Interviewer: The target is ribonuclease P protein component 4 from a Candidatus Methanomethylophilaceae archaeon.

Target sequence: MSRRLPNATIHEIGADLIDKLLTMSEEAVRNGREDRARRYVEIAMAISGKTRVKMPKERKFCKNCHLPLMPGVTCTVRLSSHKVCMRCNVCGEVRRLPYIREQRT

Starting nanobody, numbered sequentially: DVQLVESGGGLVQPGGSLRLSCAASGDISRILFMGWYRQAPGKQRELVATIIGAFFTFYADSVKGRFTISRDNAKNTVYLQMNSLRPEDTAVYYCNAEKEIGRGSIEDYWGQGTLVTVSS

Backbone model:
Amino acid sequence: MSRRLPNATIHEIGADLIDKLLTMSEEAVRNGREDRARRYVEIAMAISGKTRVKMPKERKFCKNCHLPLMPGVTCTVRLSSHKVCMRCNVCGEVRRLPYIREQRT
Amino acid sequence: DVQLVESGGGLVQPGGSLRLSCAASGDISRILFMGWYRQAPGKQRELVATIIGAFFTFYADSVKGRFTISRDNAKNTVYLQMNSLRPEDTAVYYCNAEKEIGRGSIEDYWGQGTLVTVSS
Repeated sequence: MSRRLPNATIHEIGADLIDKLLTMSEEAVRNGREDRARRYVEIAMAISGKTRVKMPKERKFCKNCHLPLMPGVTCTVRLSSHKVCMRCNVCGEVRRLPYIREQRT
Repeated sequence: DVQLVESGGGLVQPGGSLRLSCAASGDISRILFMGWYRQAPGKQRELVATIIGAFFTFYADSVKGRFTISRDNAKNTVYLQMNSLRPEDTAVYYCNAEKEIGRGSIEDYWGQGTLVTVSS
């Protein structure tokens, strides 16, 4: 457990922790623990900075208050031309994201 | 099914140092976080420092540069080295562990607390 790992392995550990923390953050929201949810996002961001693992683009969070953005729960979603607008229900901060239509087969 | 035992609290003069210890025992597999919270009289319990996995530490801004969290895996013990102590650091310090219980859920475990008093 105390073994020091190479940078490539540190990137794998960081990526796994970031994914786990973001899942835990969403679960904390569902359990009414917004303070815990913010802490997990903040820690995930700190790990991303330290390991240079990018935050997953599909896992959205409020850049102001750090809650995970969960439509119908923590944010309101509106479509506008070529953008998806997500407004945090807690602090009002808006994220505007490119619209990408899912293809069906 | 996790037990946490804190030690190292006491009375110290401003500018002094203390080292807190927290030994974990029981079913300690899947503990993701170990760390320290504190609660001053009339205030909410606040995070002081945490260590995540084997490598990552996180500190409250108020203690950054003065406090150091570390872990001895052979002893399942986490330490908080507190330097340059100030009267504002006076609080009951609680060891905390956050254990994964599946599907992103976490279960908290707390020690009984150890009092740190910083007084001239």

Designer: Every structure and binding outcome here is computed rather than measured.

Interviewer: Would the F56D+D108F variant outcompete the starting nanobody?

Designer: No, it is predicted to lose badly, with no reliable pose. Binder F56 in CDR2 originally rests against target I13, L17, I47 and T51, while D108 in CDR3 pairs with target R36. Putting charge on a greasy patch and removing a salt bridge could each hurt.

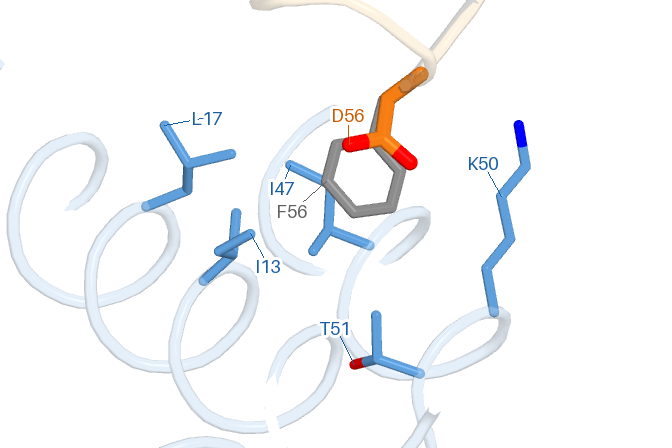
F56D overlaid on the earlier pose near target I13, L17, I47 and T51, with the old side chain gray, the new orange and the target blue. Dashes in these pictures mark polar contacts in a single prediction; the text counts only contacts that most of the models share.

Interviewer: Tell me what F33G+G104T does to affinity.

Designer: It leaves predicted affinity about unchanged, so the lead stays. Glycine in CDR1 gives up the ring's contacts with target L21, M24, Y40 and I43, while T104 in CDR3 settles against target T23 and E27. Gains may offset losses.

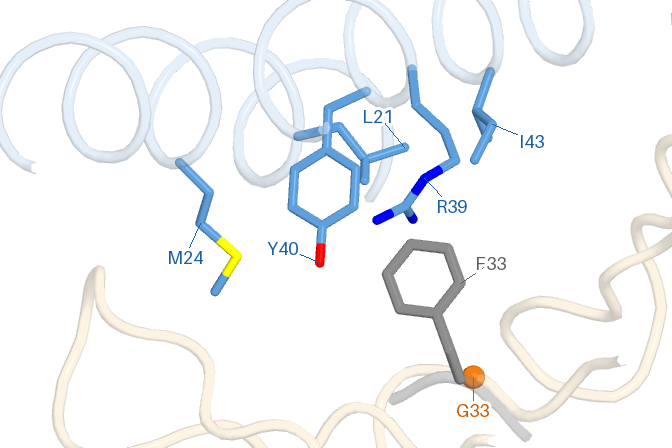
F33G beside target L21, M24, Y40 and I43.

Interviewer: What is your best estimate for E98F+G104I: stronger, weaker or preserved binding?

Designer: Much weaker, by this estimate, with no dependable pose. Phenylalanine cannot reproduce the salt bridge from CDR3's E98 to target R39, or its hydrogen bond to target Y40. Isoleucine also adds bulk where glycine only grazes the target.

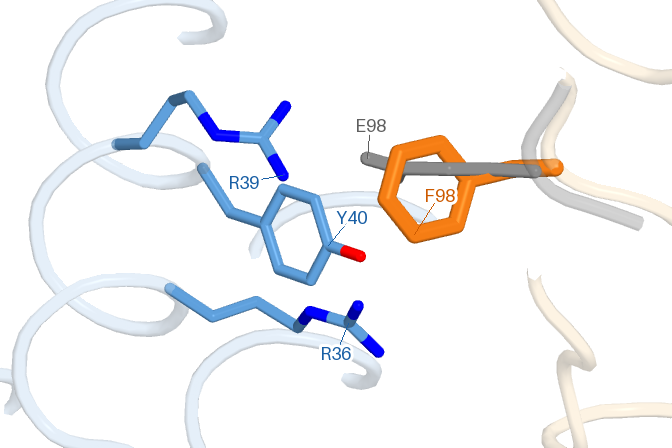
E98F overlaid on the earlier pose near target R36, R39 and Y40.

Interviewer: Would S105R+I106V outcompete the current lead?

Designer: Yes, plausibly it would, and it becomes the current lead. In CDR3, R105 lies against target E27, which serine scarcely reaches, and V106 keeps isoleucine's contact with target M24. Arginine's length and charge may suit that glutamate, though no salt bridge appears.

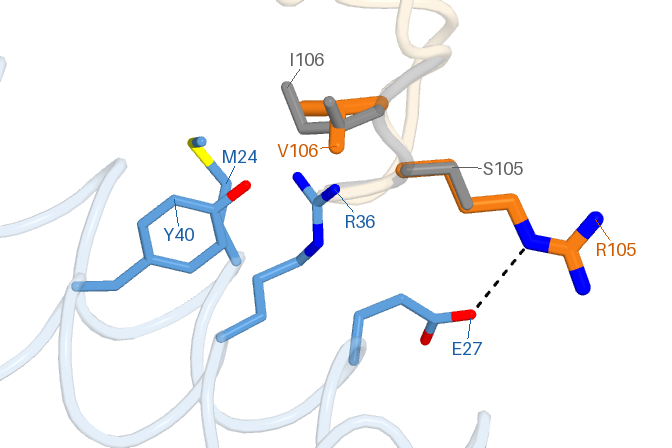
S105R+I106V beside target M24 and E27.

Interviewer: What does F33Y+E100K do to affinity?

Designer: It lowers predicted affinity sharply, leaving no trustworthy pose. Binder E100 forms a salt bridge with target K20, so lysine there may be repelled. Tyrosine also adds a hydroxyl to a ring nestled among target L21, Y40 and I43.

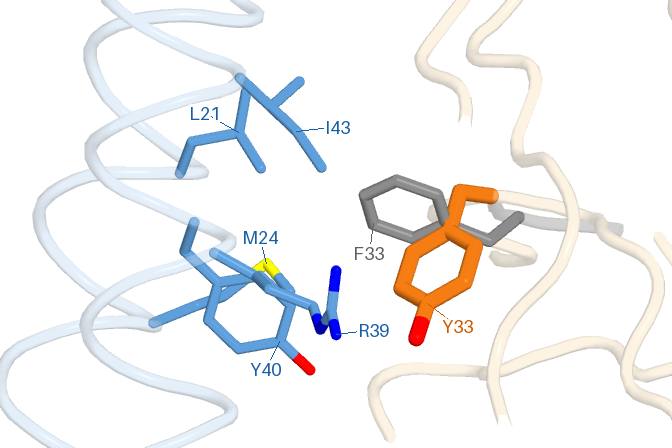
F33Y beside target L21, Y40 and I43.

Interviewer: Your best estimate for E98W+E100K?

Designer: It greatly weakens binding, by this estimate, and the pose is again uncertain. The lead's two glutamates pair with target R36, R39 and K20. Replacing both probably spoils the match to this positively charged surface.

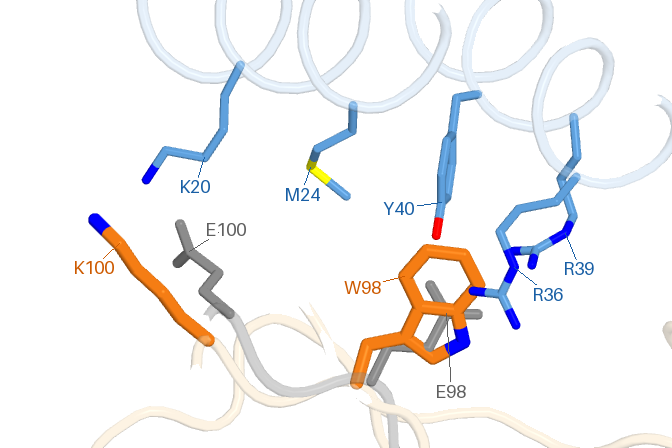
E98W+E100K overlaid on the earlier pose near target K20, R36, R39 and Y40.

Interviewer: Would F33I+F55I beat the current lead?

Designer: Yes, it is predicted to, and both substitutions carry forward. Binder I33 retains only target Y40 among the ring's partners, and I55 in CDR2 still touches target I13. Nearby, binder L32 gains target L17. Smaller side chains may let the loops settle better, but the contacts offer no clear explanation.

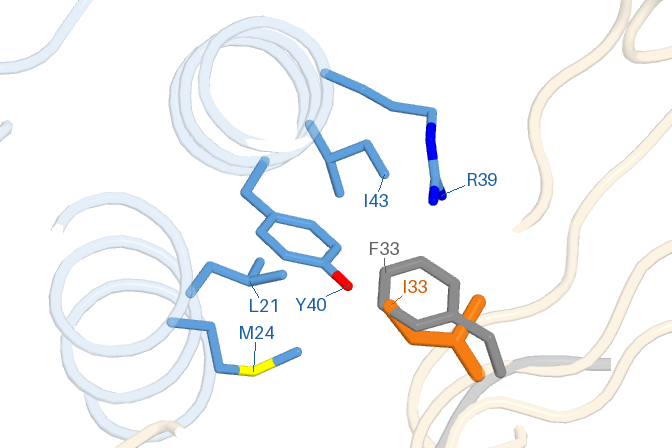
F33I beside target L21, Y40 and I43.

Interviewer: Tell me what I52V+A54G+E100Y does to affinity.

Designer: It raises predicted affinity, giving a new lead. In CDR2, V52 keeps target L17 and I43, and position 54 still makes no lasting contact. Y100 spans target K20 and M24, where the lead's glutamate rests only on M24, and binder E98 regains a bridge to target R36. The ring may suit those long side chains, but the three substitutions share the credit.

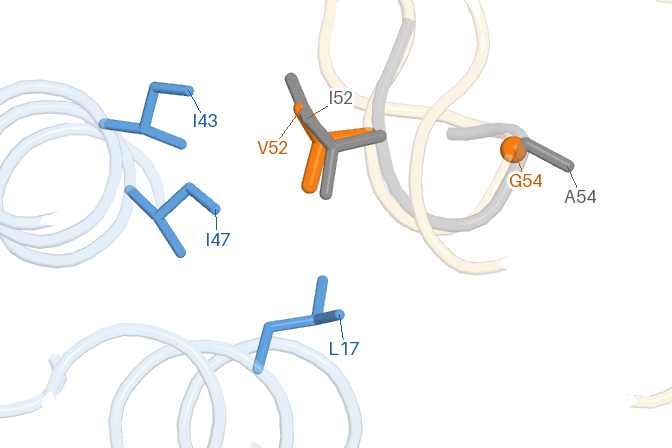
I52V+A54G near target L17, I43 and I47.

Interviewer: Does F58L+Y100I strengthen, weaken or preserve binding?

Designer: Preserves it, by this estimate, and the lead stays. L58 in CDR2 keeps target I43 and A46 but loses K50, while I100 keeps target M24 but loses K20. A backbone hydrogen bond from binder T57 to target K50 may compensate. Neither ring seems essential.

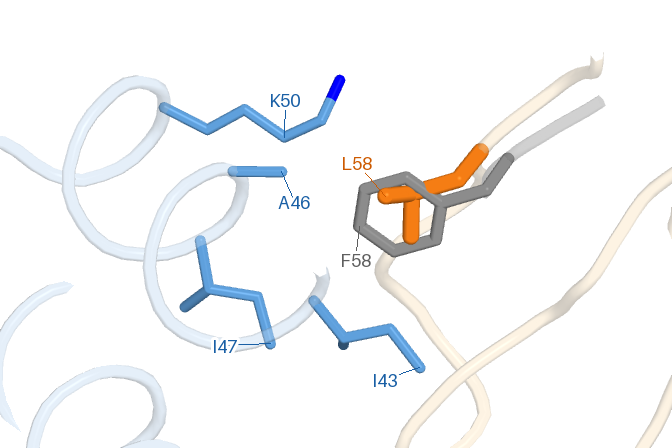
F58L beside target I43, A46 and K50.

Interviewer: Would E98W+R105H outcompete the current lead?

Designer: No, it is predicted to fall far behind, without a credible pose. Tryptophan cannot form E98's bridges to target R36 and R39, and histidine shortens the side chain touching target E27. Every variant replacing E98 fares badly, suggesting it matters, although each carries another substitution.

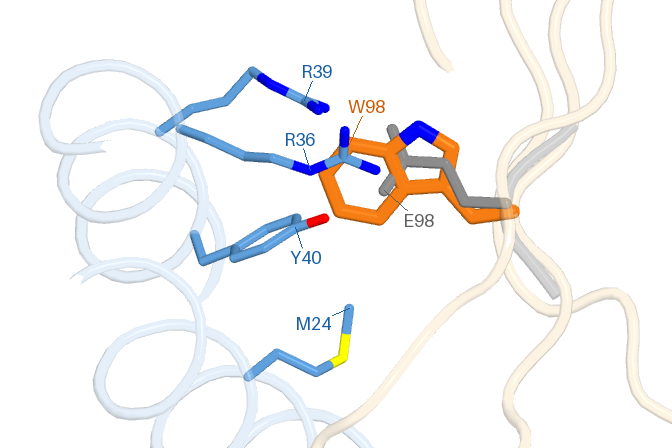
E98W overlaid on the earlier pose near target R36, R39 and Y40.

Interviewer: What does G53E+V106G do to affinity?

Designer: It lowers predicted affinity greatly. Glycine 106 loses valine's contact with target M24. In CDR2, E53 presses against target L17, which glycine only brushes, and binder V52 loses target I43. Charge beside a leucine and lost hydrophobic contact are both plausible costs.

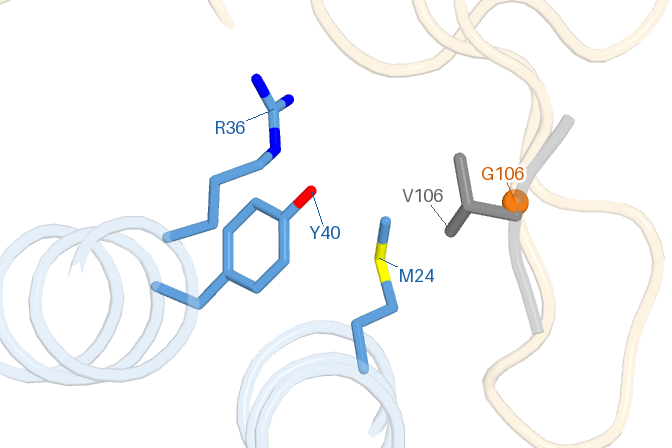
V106G near target M24, R36 and Y40.

Interviewer: And your estimate for G104S+V106L?

Designer: It weakens predicted binding. Binder L106 leaves target M24 for A28 and R36, S104 has no stable contact, and R105 loses target E27. This stretch of CDR3 appears to shift, perhaps because leucine fits differently from the beta-branched valine or isoleucine.

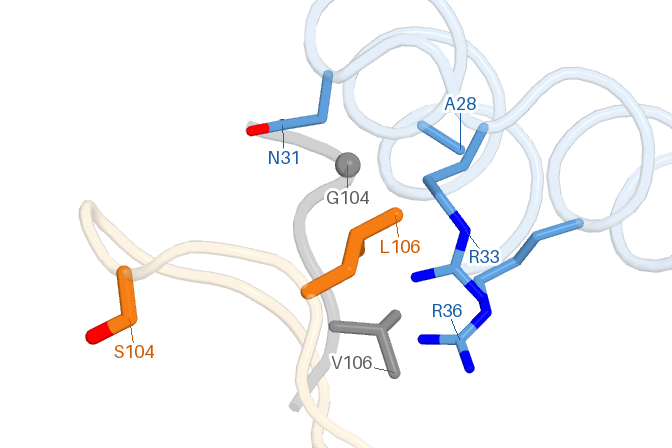
G104S+V106L near target A28 and R36, with the old binder overlaid on the new pose.

Interviewer: Would Y100V+G104A outcompete the current lead?

Designer: Plausibly not; they look evenly matched, so the lead stays. Binder V100 holds target M24 but not K20. A104 sits against target T23, M24 and E27, which glycine only skims, while R105 loses E27. The exchanges may roughly cancel.

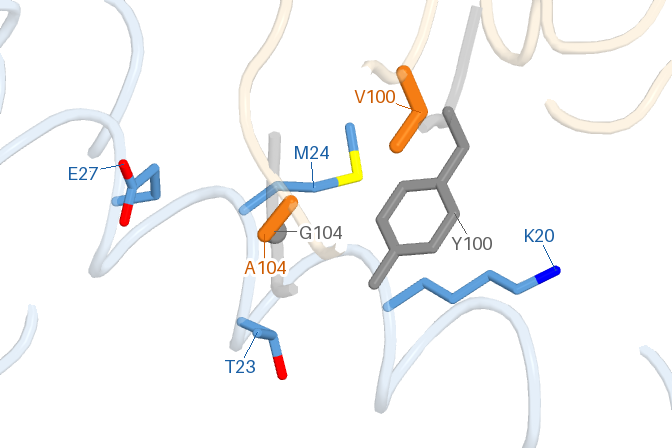
Y100V+G104A beside target K20, T23, M24 and E27.

Interviewer: Tell me what F56D+Y100F does to affinity.

Designer: It lowers it, in the prediction. Binder F100 keeps tyrosine's contacts with target K20 and M24, so suspicion falls on D56. It forms a salt bridge with target K50 but abandons I10, L17, I47 and T51. The bridge apparently cannot repay that lost packing.

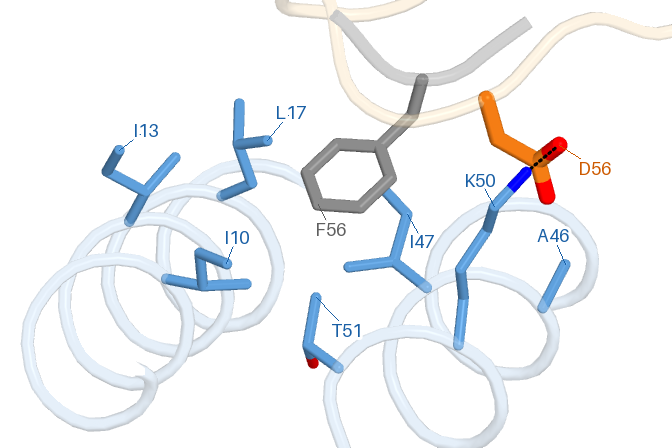
F56D beside target I10, L17, I47, K50 and T51.

Interviewer: Does I33V+G104D strengthen, weaken or preserve binding?

Designer: Weakens it greatly, by this estimate. Binder V33 only grazes target Y40, where isoleucine sits snugly, and D104 lies near target E27, where like charges may repel. An earlier variant tolerates glycine at 33, so I suspect the aspartate, though nothing isolates it.

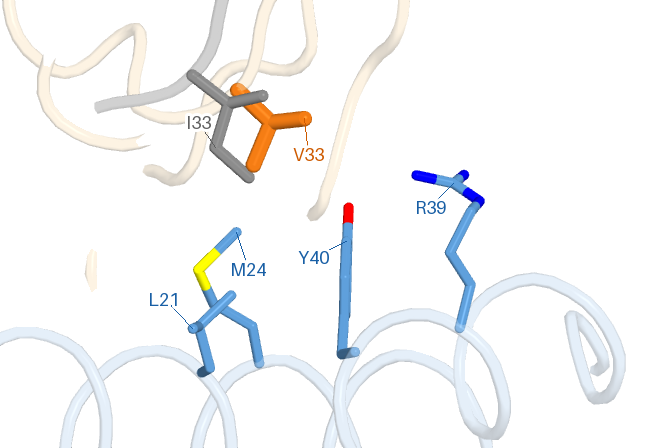
I33V near target L21, R39 and Y40.

Interviewer: Would L32Y+F56L outcompete the current lead?

Designer: No, plausibly it would lose. Y32 in CDR1 keeps target L17 and K20 but drops M24. L56 touches target A46, I47 and K50 but misses I10, L17 and T51. Leucine may be too small to span the patch that phenylalanine covers.

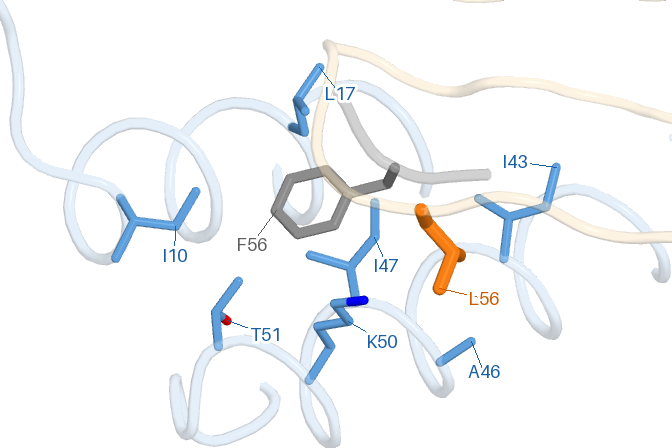
F56L beside target I10, L17, A46, I47, K50 and T51.

Interviewer: Which design comes out best overall?

Designer: The one carrying F33I+I52V+A54G+F55I+E100Y+S105R+I106V. It is predicted to bind far better than the start, with a confidently modelled interface.

Its sequence: DVQLVESGGGLVQPGGSLRLSCAASGDISRILIMGWYRQAPGKQRELVATIVGGIFTFYADSVKGRFTISRDNAKNTVYLQMNSLRPEDTAVYYCNAEKYIGRGRVEDYWGQGTLVTVSS

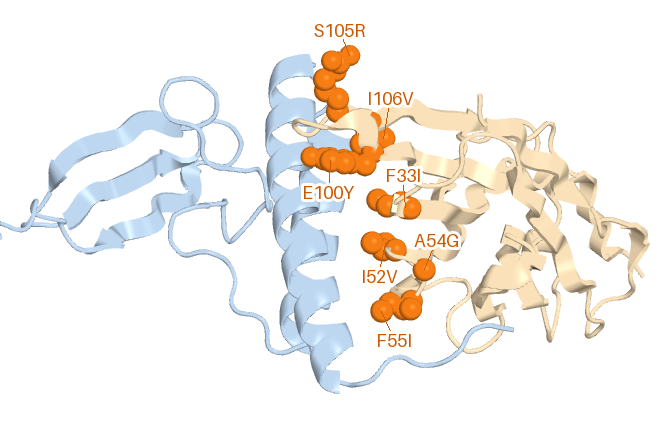
The final complex, with the target pale blue, the binder pale orange and substituted side chains as orange spheres.

Interviewer: What does this target want from a binder?

Designer: The predictions favor hydrophobic coverage of its helices, with acids facing its arginines. Binder F56 supplies a broad ring over target I10, L17, I47 and T51, supported by nonpolar side chains at binder 32, 33, 52, 55 and 58. Binder E98 pairs with target R36 and R39 and hydrogen-bonds to Y40, while D108 also engages R36. Target M24 suits tyrosine or a branched hydrophobe at binder 100 and valine at 106, and target E27 accommodates binder R105.

With the caution that the substitutions come in combinations, the predictions argue against aromatics at binder 98, lysine at 100, aspartate or leucine at 56, glutamate at 53, isoleucine or aspartate at 104, and glycine or leucine at 106.